Designing a minibinder for an HD domain-containing protein from Psychromonas

The starting design is an 81-residue minibinder that lays its first two helices against loops and helices of the target, an HD domain-containing protein from Psychromonas, or possibly a single domain of it.

Target sequence: MNDISRIKNLAIDRYHGDRLGDNGPAHWDRAWENAKVLIPITKANATVVQLFCYLHDCCAVHDGHEPEHGPAAAFFIKQNKKLFSFLSALEFKLLVDACAGHTFHQLSQSPTIGTCWDADRLDLGRFGIYPQDAFFSTQAAKNPAIIERAYQNSIA

Starting design: SGHVFARYFRQVLRAAREALRRRNPEAVKGELFNIKMAAAILTEELREEGLRVLRELLRENRDNETLASDLREVIAVVESQ

Structure prediction before any mutation:
Amino acid sequence: MNDISRIKNLAIDRYHGDRLGDNGPAHWDRAWENAKVLIPITKANATVVQLFCYLHDCCAVHDGHEPEHGPAAAFFIKQNKKLFSFLSALEFKLLVDACAGHTFHQLSQSPTIGTCWDADRLDLGRFGIYPQDAFFSTQAAKNPAIIERAYQNSIA
Amino acid sequence: SGHVFARYFRQVLRAAREALRRRNPEAVKGELFNIKMAAAILTEELREEGLRVLRELLRENRDNETLASDLREVIAVVESQ
């Protein structure tokens, strides 16, 4: 089992929210599916983006909007730094920053952080929201076909 | 699905109120962005509810010039939908 798979399993095992709820593992997987489409275009760091998808909501406790779980995920990552020793210092910082800020829904000029947040926001249909271009950091995410497919996945 | 979005939006309004109570400017900025993000798709009922909350927060924070300006901007965006 590689490092990313080990970390995903840890996130699932420690998850205290509703595993079948809005912020649980199915959402993490859909965010990664969205990210896989964006990364070849944005040239984001794929390792960081994949880890973000699995970790960003791992500290969520409630369904729906819970802003505290972004900083909580960042804190979890920092408290478990030895599990991330395969990351460069820059990669680790990007992961922490992407997780910490994802619940405050700003835009990022970083290709990696922007891809993280866009991949997450492409799954907004789970909240009844059809994603709009203004929500996205990257031009790649502003593609109608990408938005429509992600939306359909998020309401299935 | 209308119920899912209504719950989401009410949670955002609650989070904005809490962020202001705790004087957390990063959280305030994030929640105001979330409200602007939702503005185009609010039902009339949710739009009225959102404006009531935003106007209350503006009244409570009028002496904070930067925050009052941010709140007026968000109110204007929600009203324009």
């Amino acid at each position: 089992m590689n490092d990313i798979s080990r970390i995903k399993n840890l996130a699932i095992d420690r998850y205290h929210g509703d595993r079948l709820g809005d912020n649980g593992p199915a959402h993490w997987d859909r965010a990664w599916e969205n990210a896989k489409v964006l990364i070849p275009i944005t040239k984001a760091n794929a390792t960081v983006v994949q880890l973000f998808c699995y970790l960003h909501d791992c500290c969520a406790v409630h369904d729906g909007h819970e802003p505290e779980h972004g900083p909580a995920a960042a804190f979890f990552i920092k408290q478990n730094k030895k599990l991330f020793s395969f990351l460069s210092a820059l990669e680790f910082k990007l992961l922490v920053d992407a997780c910490a800020g994802h619940t405050f829904h700003q835009l990022s000029q970083s290709p990696t952080i922007g891809t993280c947040w866009d991949a997450d926001r492409l799954d907004l249909g789970r909240f009844g929201i059809y994603p709009q271009d203004a929500f996205f950091s990257t031009q790649a995410a502003k593609n109608p076909a990408i938005i429509e497919r992600a939306y359909q996945n998020s309401i299935a | 699905s209308g119920h899912v979005f209504a719950r989401y939006f009410r949670q955002v309004l609650r989070a904005a109120r809490e962020a202001l109570r705790r004087r957390n400017p990063e959280a305030v900025k994030g929640e105001l962005f979330n409200i602007k993000m939702a503005a185009a798709i609010l039902t009339e009922e949710l739009r009225e509810e959102g404006l009531r909350v935003l106007r209350e927060l503006l009244r409570e924070n009028r002496d904070n010039e930067t925050l009052a300006s941010d709140l007026r901007e968000v109110i204007a965006v929600v009203e324009s939908q």

On binder helix 1, Val4, Phe5 and Tyr8 cover the target's Phe127 to Ile129 stretch, and Arg7 forms a salt bridge with target Asp22. Binder Gln11, Val12 and Ala15 follow the target from Asp63 to Pro67. Helix 2 meets target Phe104 through Glu26 and Ala27, His65 through Glu31, and His105 through Phe33. Farther along, binder Met37 rests on target Leu124 and Phe135, and binder Ile41 on target Ile129.

All structures here are computed, and each effect on binding is a judgment from a model's assessment of the interface, not a measurement. Each candidate makes one change to the running best, which is initially the starting design.

1. Q11K, in helix 1, gives a predicted loss. Binder Gln11 hydrogen-bonds to the backbone of target Asp63 and His65 and lies against Gly64. Its amide can both donate and accept hydrogen bonds, whereas lysine can only donate, which may suit this loop less well. The candidate cannot be placed reliably, so its contacts are unknown.

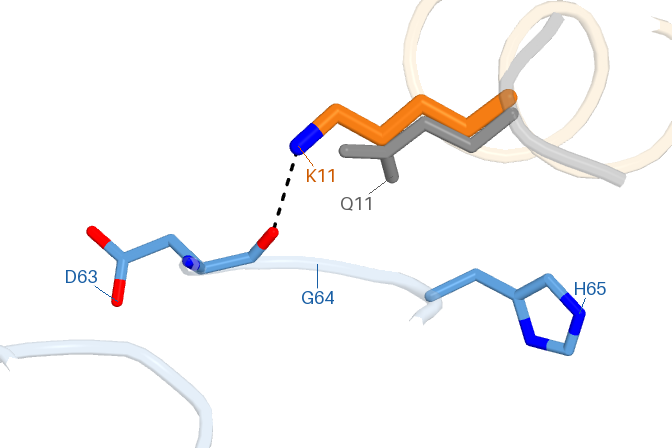
Q11K beside target Asp63, Gly64 and His65, with the old side chain in gray, the new one in orange and target residues in blue. The close-ups each come from a single predicted structure, whose polar contacts are dashed; the text follows the consensus of the predictions, so the two can differ.

2. With Q11Y, the design is predicted to bind much worse. Again the modelled arrangement is too uncertain to read. A rigid aromatic ring is probably a poor substitute for a slender amide that reaches the backbone of the target loop.

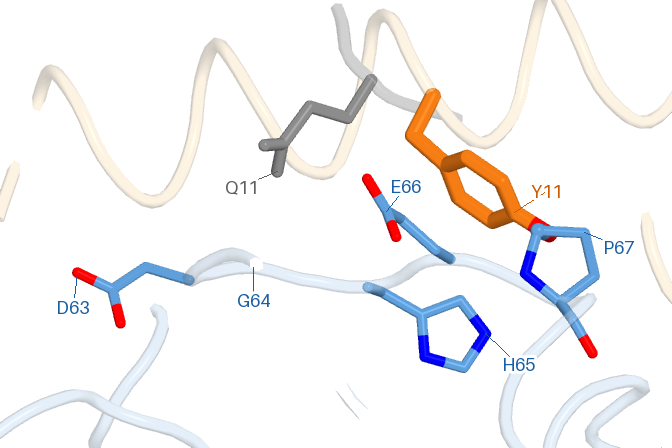
Q11Y with target residues Asp63 through Pro67.

3. Q11R is computed to be unfavorable, and it too yields no dependable placement. Arginine offers hydrogen-bond donors and a charge that might complement target Asp63, but it is longer than glutamine. Together with lysine and tyrosine, it suggests that this site depends on glutamine's particular size and bonding geometry. Gln11 stays.

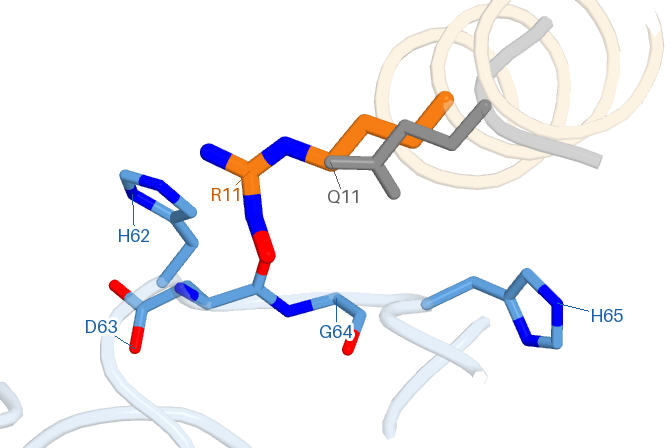
Q11R with target His62, Asp63, Gly64 and His65.

4. R7F, also in helix 1, brings a large predicted loss. Phenylalanine cannot reproduce the salt bridge from binder Arg7 to target Asp22, and it would present a nonpolar ring to an acidic patch. This is a plausible cause, though the candidate's position on the target is unresolved.

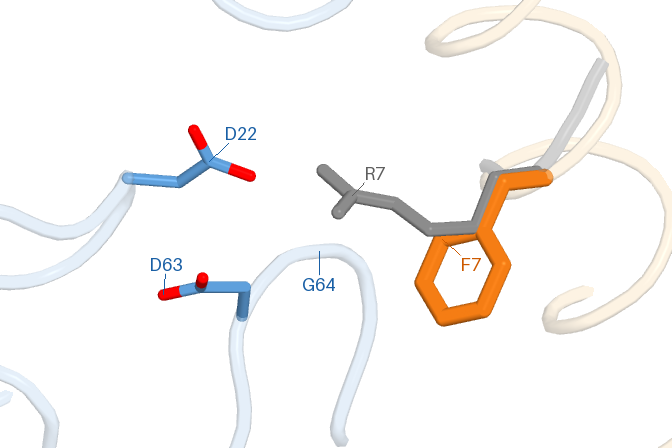
R7F, laid onto the earlier design's pose, with target Asp22, Asp63 and Gly64.

5. I41N, in helix 2, produces a large predicted gain. Binder Ile41 packs against target Ile129, while the asparagine only grazes Gly128, Ile129 and Tyr130. Elsewhere, binder Gln11 gains packing against target His65. Such light contacts do not fully explain the gain, although a polar side chain may be more at home than a hydrocarbon beside the loop's backbone. This candidate becomes the running best.

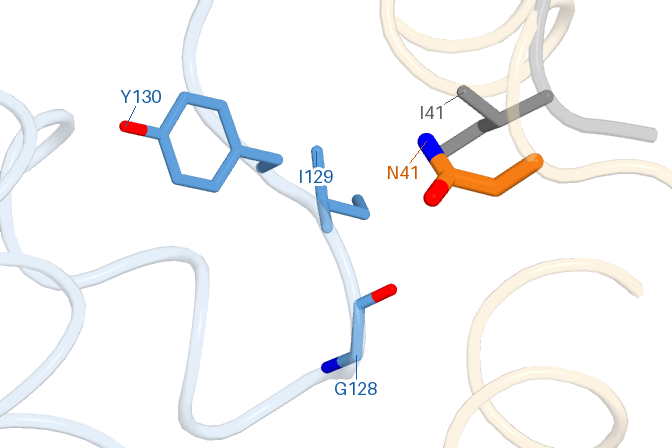
I41N with target Gly128, Ile129 and Tyr130.

6. Y8H, in helix 1, is computed to be strongly unfavorable. Binder Tyr8 spans target His65, Phe127 and Ile129, linking two parts of the site, but the smaller histidine reaches only Phe127. Binder Arg7 also loses its packing against target Asp63, and Gln11 its packing against His65. The larger ring appears to help seat this part of the helix.

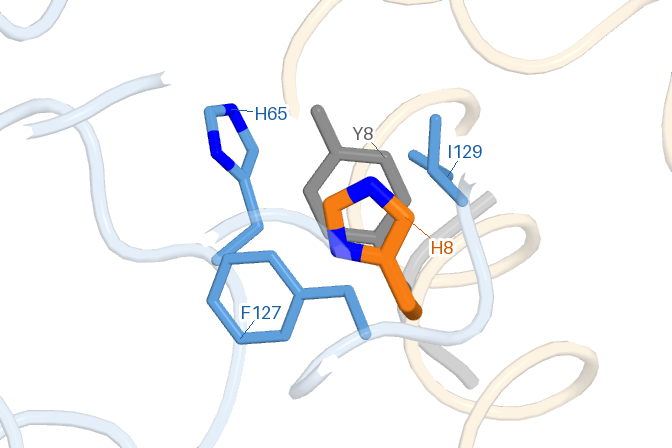
Y8H with target His65, Phe127 and Ile129.

7. The M37Q candidate, altered in helix 2, is predicted to bind better. Glutamine keeps methionine's packing against target Leu124 and Phe135, and its backbone hydrogen-bonds to target Gln132. Nearby, binder Phe33 gains contact with target Leu107 and Arg121, and binder Lys36 with Phe135. The benefit may therefore come from a closer fit of the surrounding helix as much as from the amide itself. Gln37 joins Asn41 in the running best.

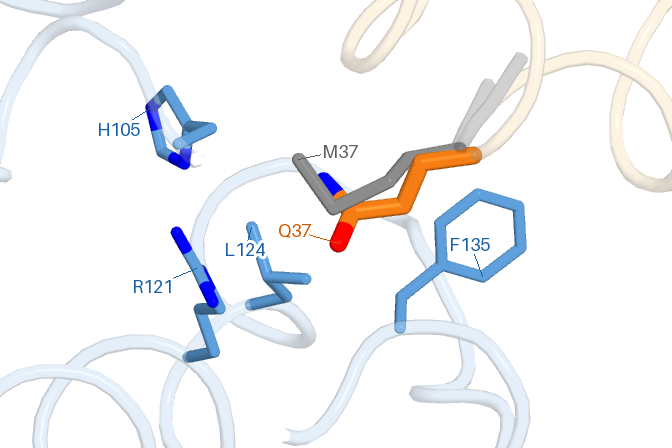
M37Q with target His105, Arg121, Leu124 and Phe135.

8. A27F, in helix 2, leaves predicted binding about the same. Binder Ala27 touches target Phe104, and the phenylalanine extends this contact to Pro67, Glu68 and Pro71. Binder Glu26 also picks up contact with Phe104. There is evidently room for a ring, but the added contact brings no clear benefit, and alanine stays.

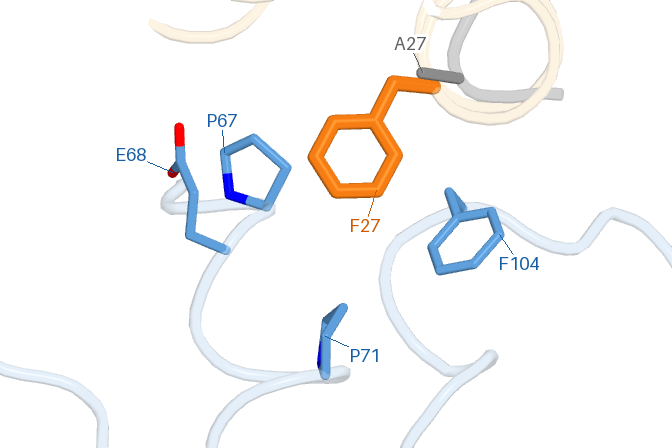
A27F with target Pro67, Glu68, Pro71 and Phe104.

9. Y8H, now made in the design carrying M37Q/I41N, again gives a large predicted loss. This time the histidine touches both target His65 and Phe127, yet it still misses Ile129. That missing contact is common to both histidine candidates, suggesting that tyrosine's reach toward Ile129 is an important part of its role.

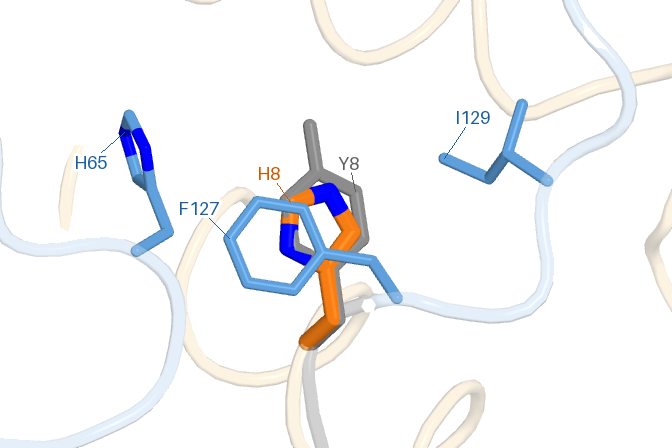
Y8H in the M37Q/I41N design, with target His65, Phe127 and Ile129.

10. F5L, in helix 1, is computed to be favorable. Binder Phe5 lies against target Gly128 and Ile129, whereas leucine touches only Ile129. Binder Ala38 comes into contact with Ile129 as well, while Asn41 loses a hydrogen bond that it had been making to the backbone of target Gly128. One reading is that the smaller hydrophobic side chain lets both helices settle around Ile129. The running best now carries F5L/M37Q/I41N.

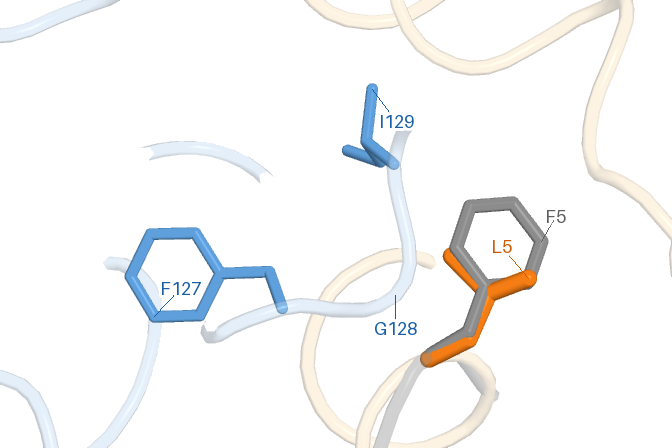
F5L with target Phe127, Gly128 and Ile129.

11. For A15N, in helix 1, the result is a predicted loss. Asparagine keeps alanine's contact with target Pro67 and adds a hydrogen bond to the backbone of His65. Binder Asn34 also gains a hydrogen bond to target His65, but binder Glu31 stops packing against it. The new bonds may not repay that disturbance or the cost of stripping water from an amide, so alanine is retained.

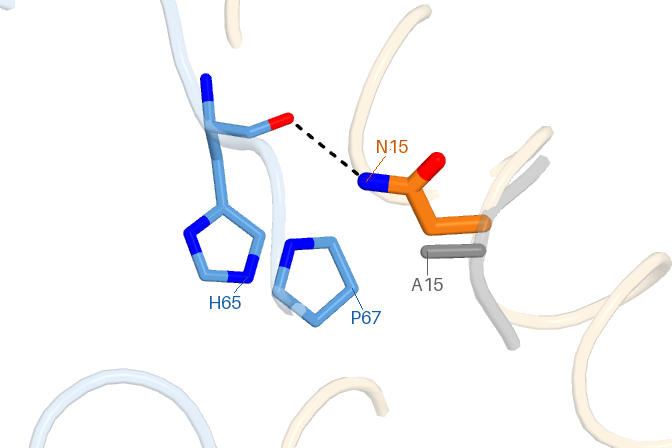
A15N with target His65 and Pro67.

12. V12I, in helix 1, is computed to be neutral. Both side chains are branched and hydrophobic, and both rest on target His65. The extra carbon finds no new partner, and the running best keeps valine.

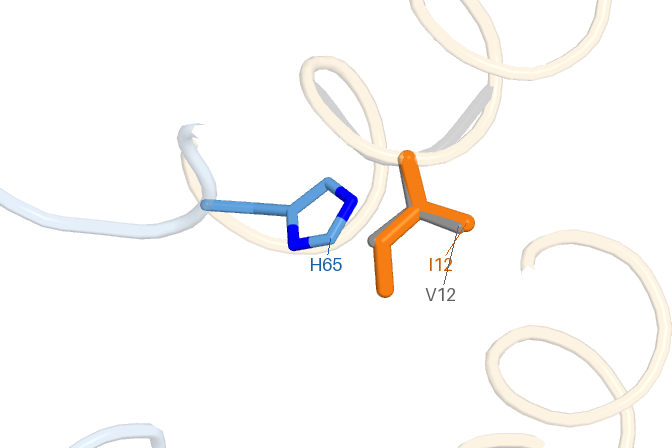
V12I with target His65.

13. With N41L, the design is predicted to bind far worse. In the running best, binder Asn41 packs against target Ile129 and hydrogen-bonds to the backbone of Tyr130. Leucine preserves the packing but cannot make the bond. Binder Phe33 gains target Ala134 while losing Leu107, and binder Leu5 and Lys36 part from target Ile129 and Phe135, respectively. Like the original isoleucine, leucine seems too nonpolar or bulky for this site.

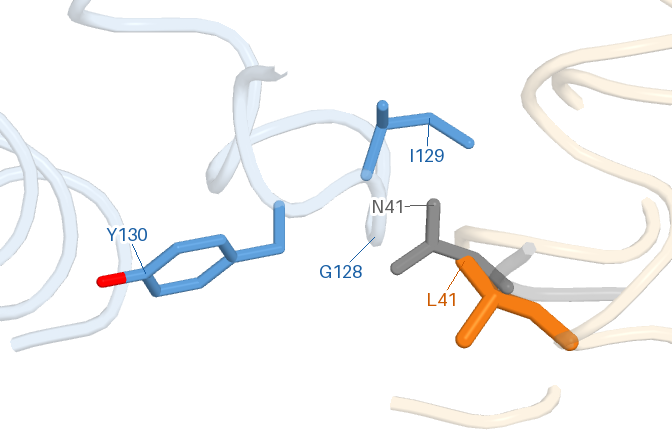
N41L with target Gly128, Ile129 and Tyr130.

14. A large predicted loss follows E31Y, in helix 2. Binder Glu31 packs against and hydrogen-bonds to target His65, whereas tyrosine lies on Glu66 and Pro67. Binder Asn34 takes up both kinds of contact with His65, and Glu26 meets target Phe104. However, binder Gln11 loses its packing and backbone hydrogen bond at His65, and Leu5 leaves target Ile129. Replacing the carboxylate with a ring thus appears to unsettle the other helix too.

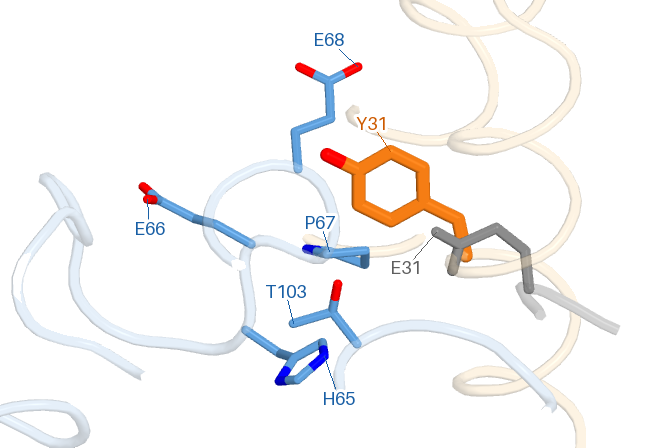
E31Y with target His65, Glu66, Pro67, Glu68 and Thr103.

15. F33Q, in helix 2, is computed to be unfavorable. The ring of binder Phe33 lies against target Leu107, Arg121 and Phe135, while glutamine touches only His105. The backbone of binder Gln37 regains a hydrogen bond to target Gln132, absent from the running best, but this does not compensate. A broad nonpolar face probably suits these neighbors better than an amide.

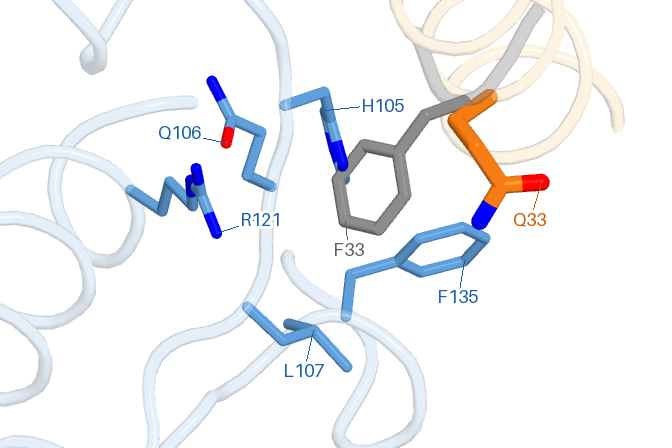
F33Q with target His105, Gln106, Leu107, Arg121 and Phe135.

16. K36E, in helix 2, makes no clear difference to predicted binding. Lysine and glutamate both lie against target Phe135. Since reversing the charge has so little effect, the contact probably relies on the hydrocarbon portion that both side chains share. Lys36 stays.

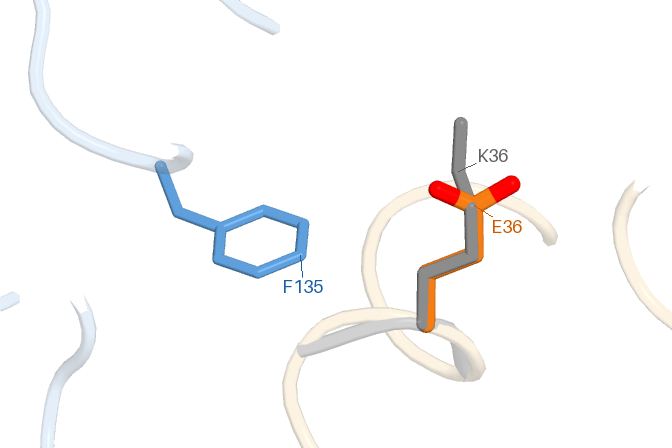
K36E with target Phe135.

17. The Q37S candidate is predicted to bind about as well as the running best. Serine gives up glutamine's packing against target Leu124, keeps Phe135 and adds a hydrogen bond to Arg121. These differences may offset each other, and they suggest that polar side chains of quite different lengths can serve here. Gln37 is kept.

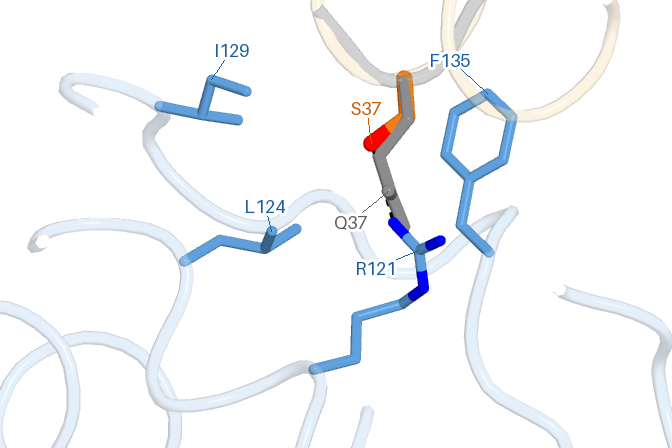
Q37S with target Arg121, Leu124, Ile129 and Phe135.

18. A38R, in helix 2, is computed to be highly unfavorable. Arginine touches target Ile129, just as alanine does. Binder Asn34 gains a hydrogen bond to target His105, and binder Gln11 loses its packing against His65. These shifts alone hardly explain the size of the loss, but a long, charged side chain is probably difficult to accommodate against the nonpolar Ile129.

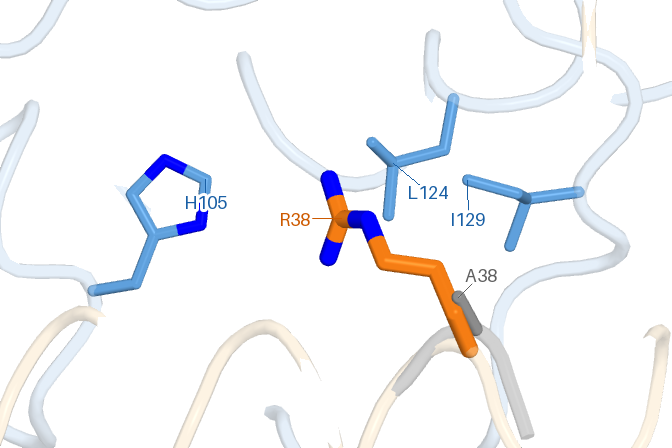
A38R with target His105, Leu124 and Ile129.

19. N41S leaves predicted binding essentially unchanged. Serine loses asparagine's packing against target Ile129 but preserves the hydrogen bond to the backbone of Tyr130. Leucine does the reverse and fares much worse, so a compact, polar side chain able to bond to the loop seems to matter more than the packing. Asn41 remains.

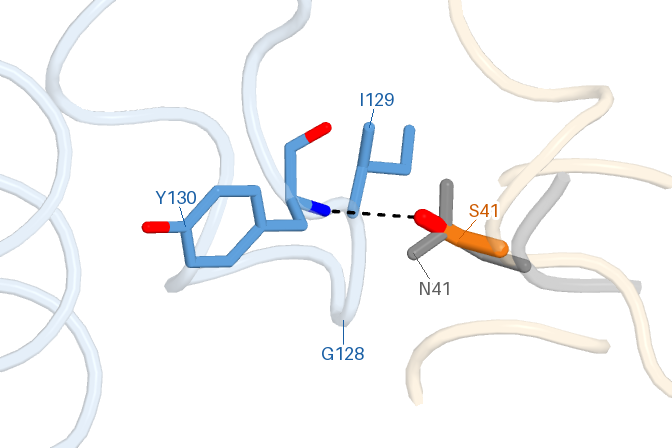
N41S with target Gly128, Ile129 and Tyr130.

The best design overall is the F5L/M37Q/I41N combination from candidate 10. It is predicted to bind far better than the starting design, and its interface is modelled with confidence.

Final design: SGHVLARYFRQVLRAAREALRRRNPEAVKGELFNIKQAAANLTEELREEGLRVLRELLRENRDNETLASDLREVIAVVESQ

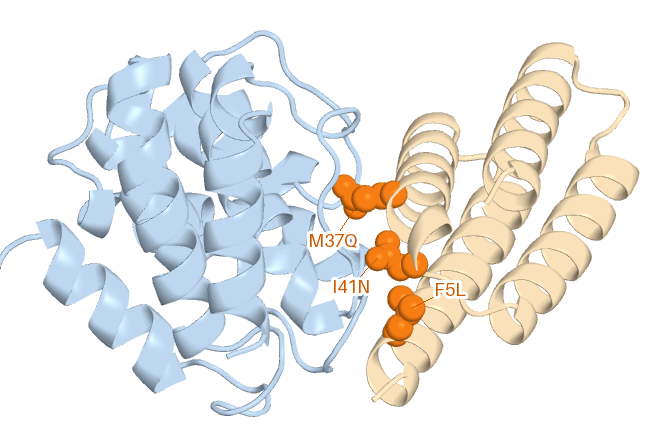
The whole final complex, with the target in pale blue, the binder in pale orange and side chains that differ from the start as orange spheres.

Along helix 1, the predictions favor Arg7, which in the final design forms salt bridges with target Asp22 and Asp63, and Gln11, which bonds to the backbone of target Asp63 and His65. They favor tyrosine at binder position 8 to span target His65, Phe127 and Ile129, leucine over phenylalanine at 5 beside Ile129, and alanine over asparagine at 15 against Pro67.

Along helix 2, they favor glutamate at 31 to engage target His65, and an aromatic ring at 33 against target Leu107, Arg121 and Phe135. Position 37 does well with a polar glutamine or serine, 38 with a small alanine against target Ile129, and 41 with asparagine or serine bonding to the backbone of target Tyr130. Binder positions 12, 27 and 36 tolerate the alternatives tried, without a predicted gain.

The predictions argue against larger or charged replacements for Gln11, a smaller ring at 8, an aromatic in place of the charge at 7 or 31, glutamine at 33, arginine at 38 and a bulky hydrophobic residue at 41. Overall, they favor close nonpolar packing around target Ile129 and Phe135, with well-fitted polar groups facing the backbone of the target's loops.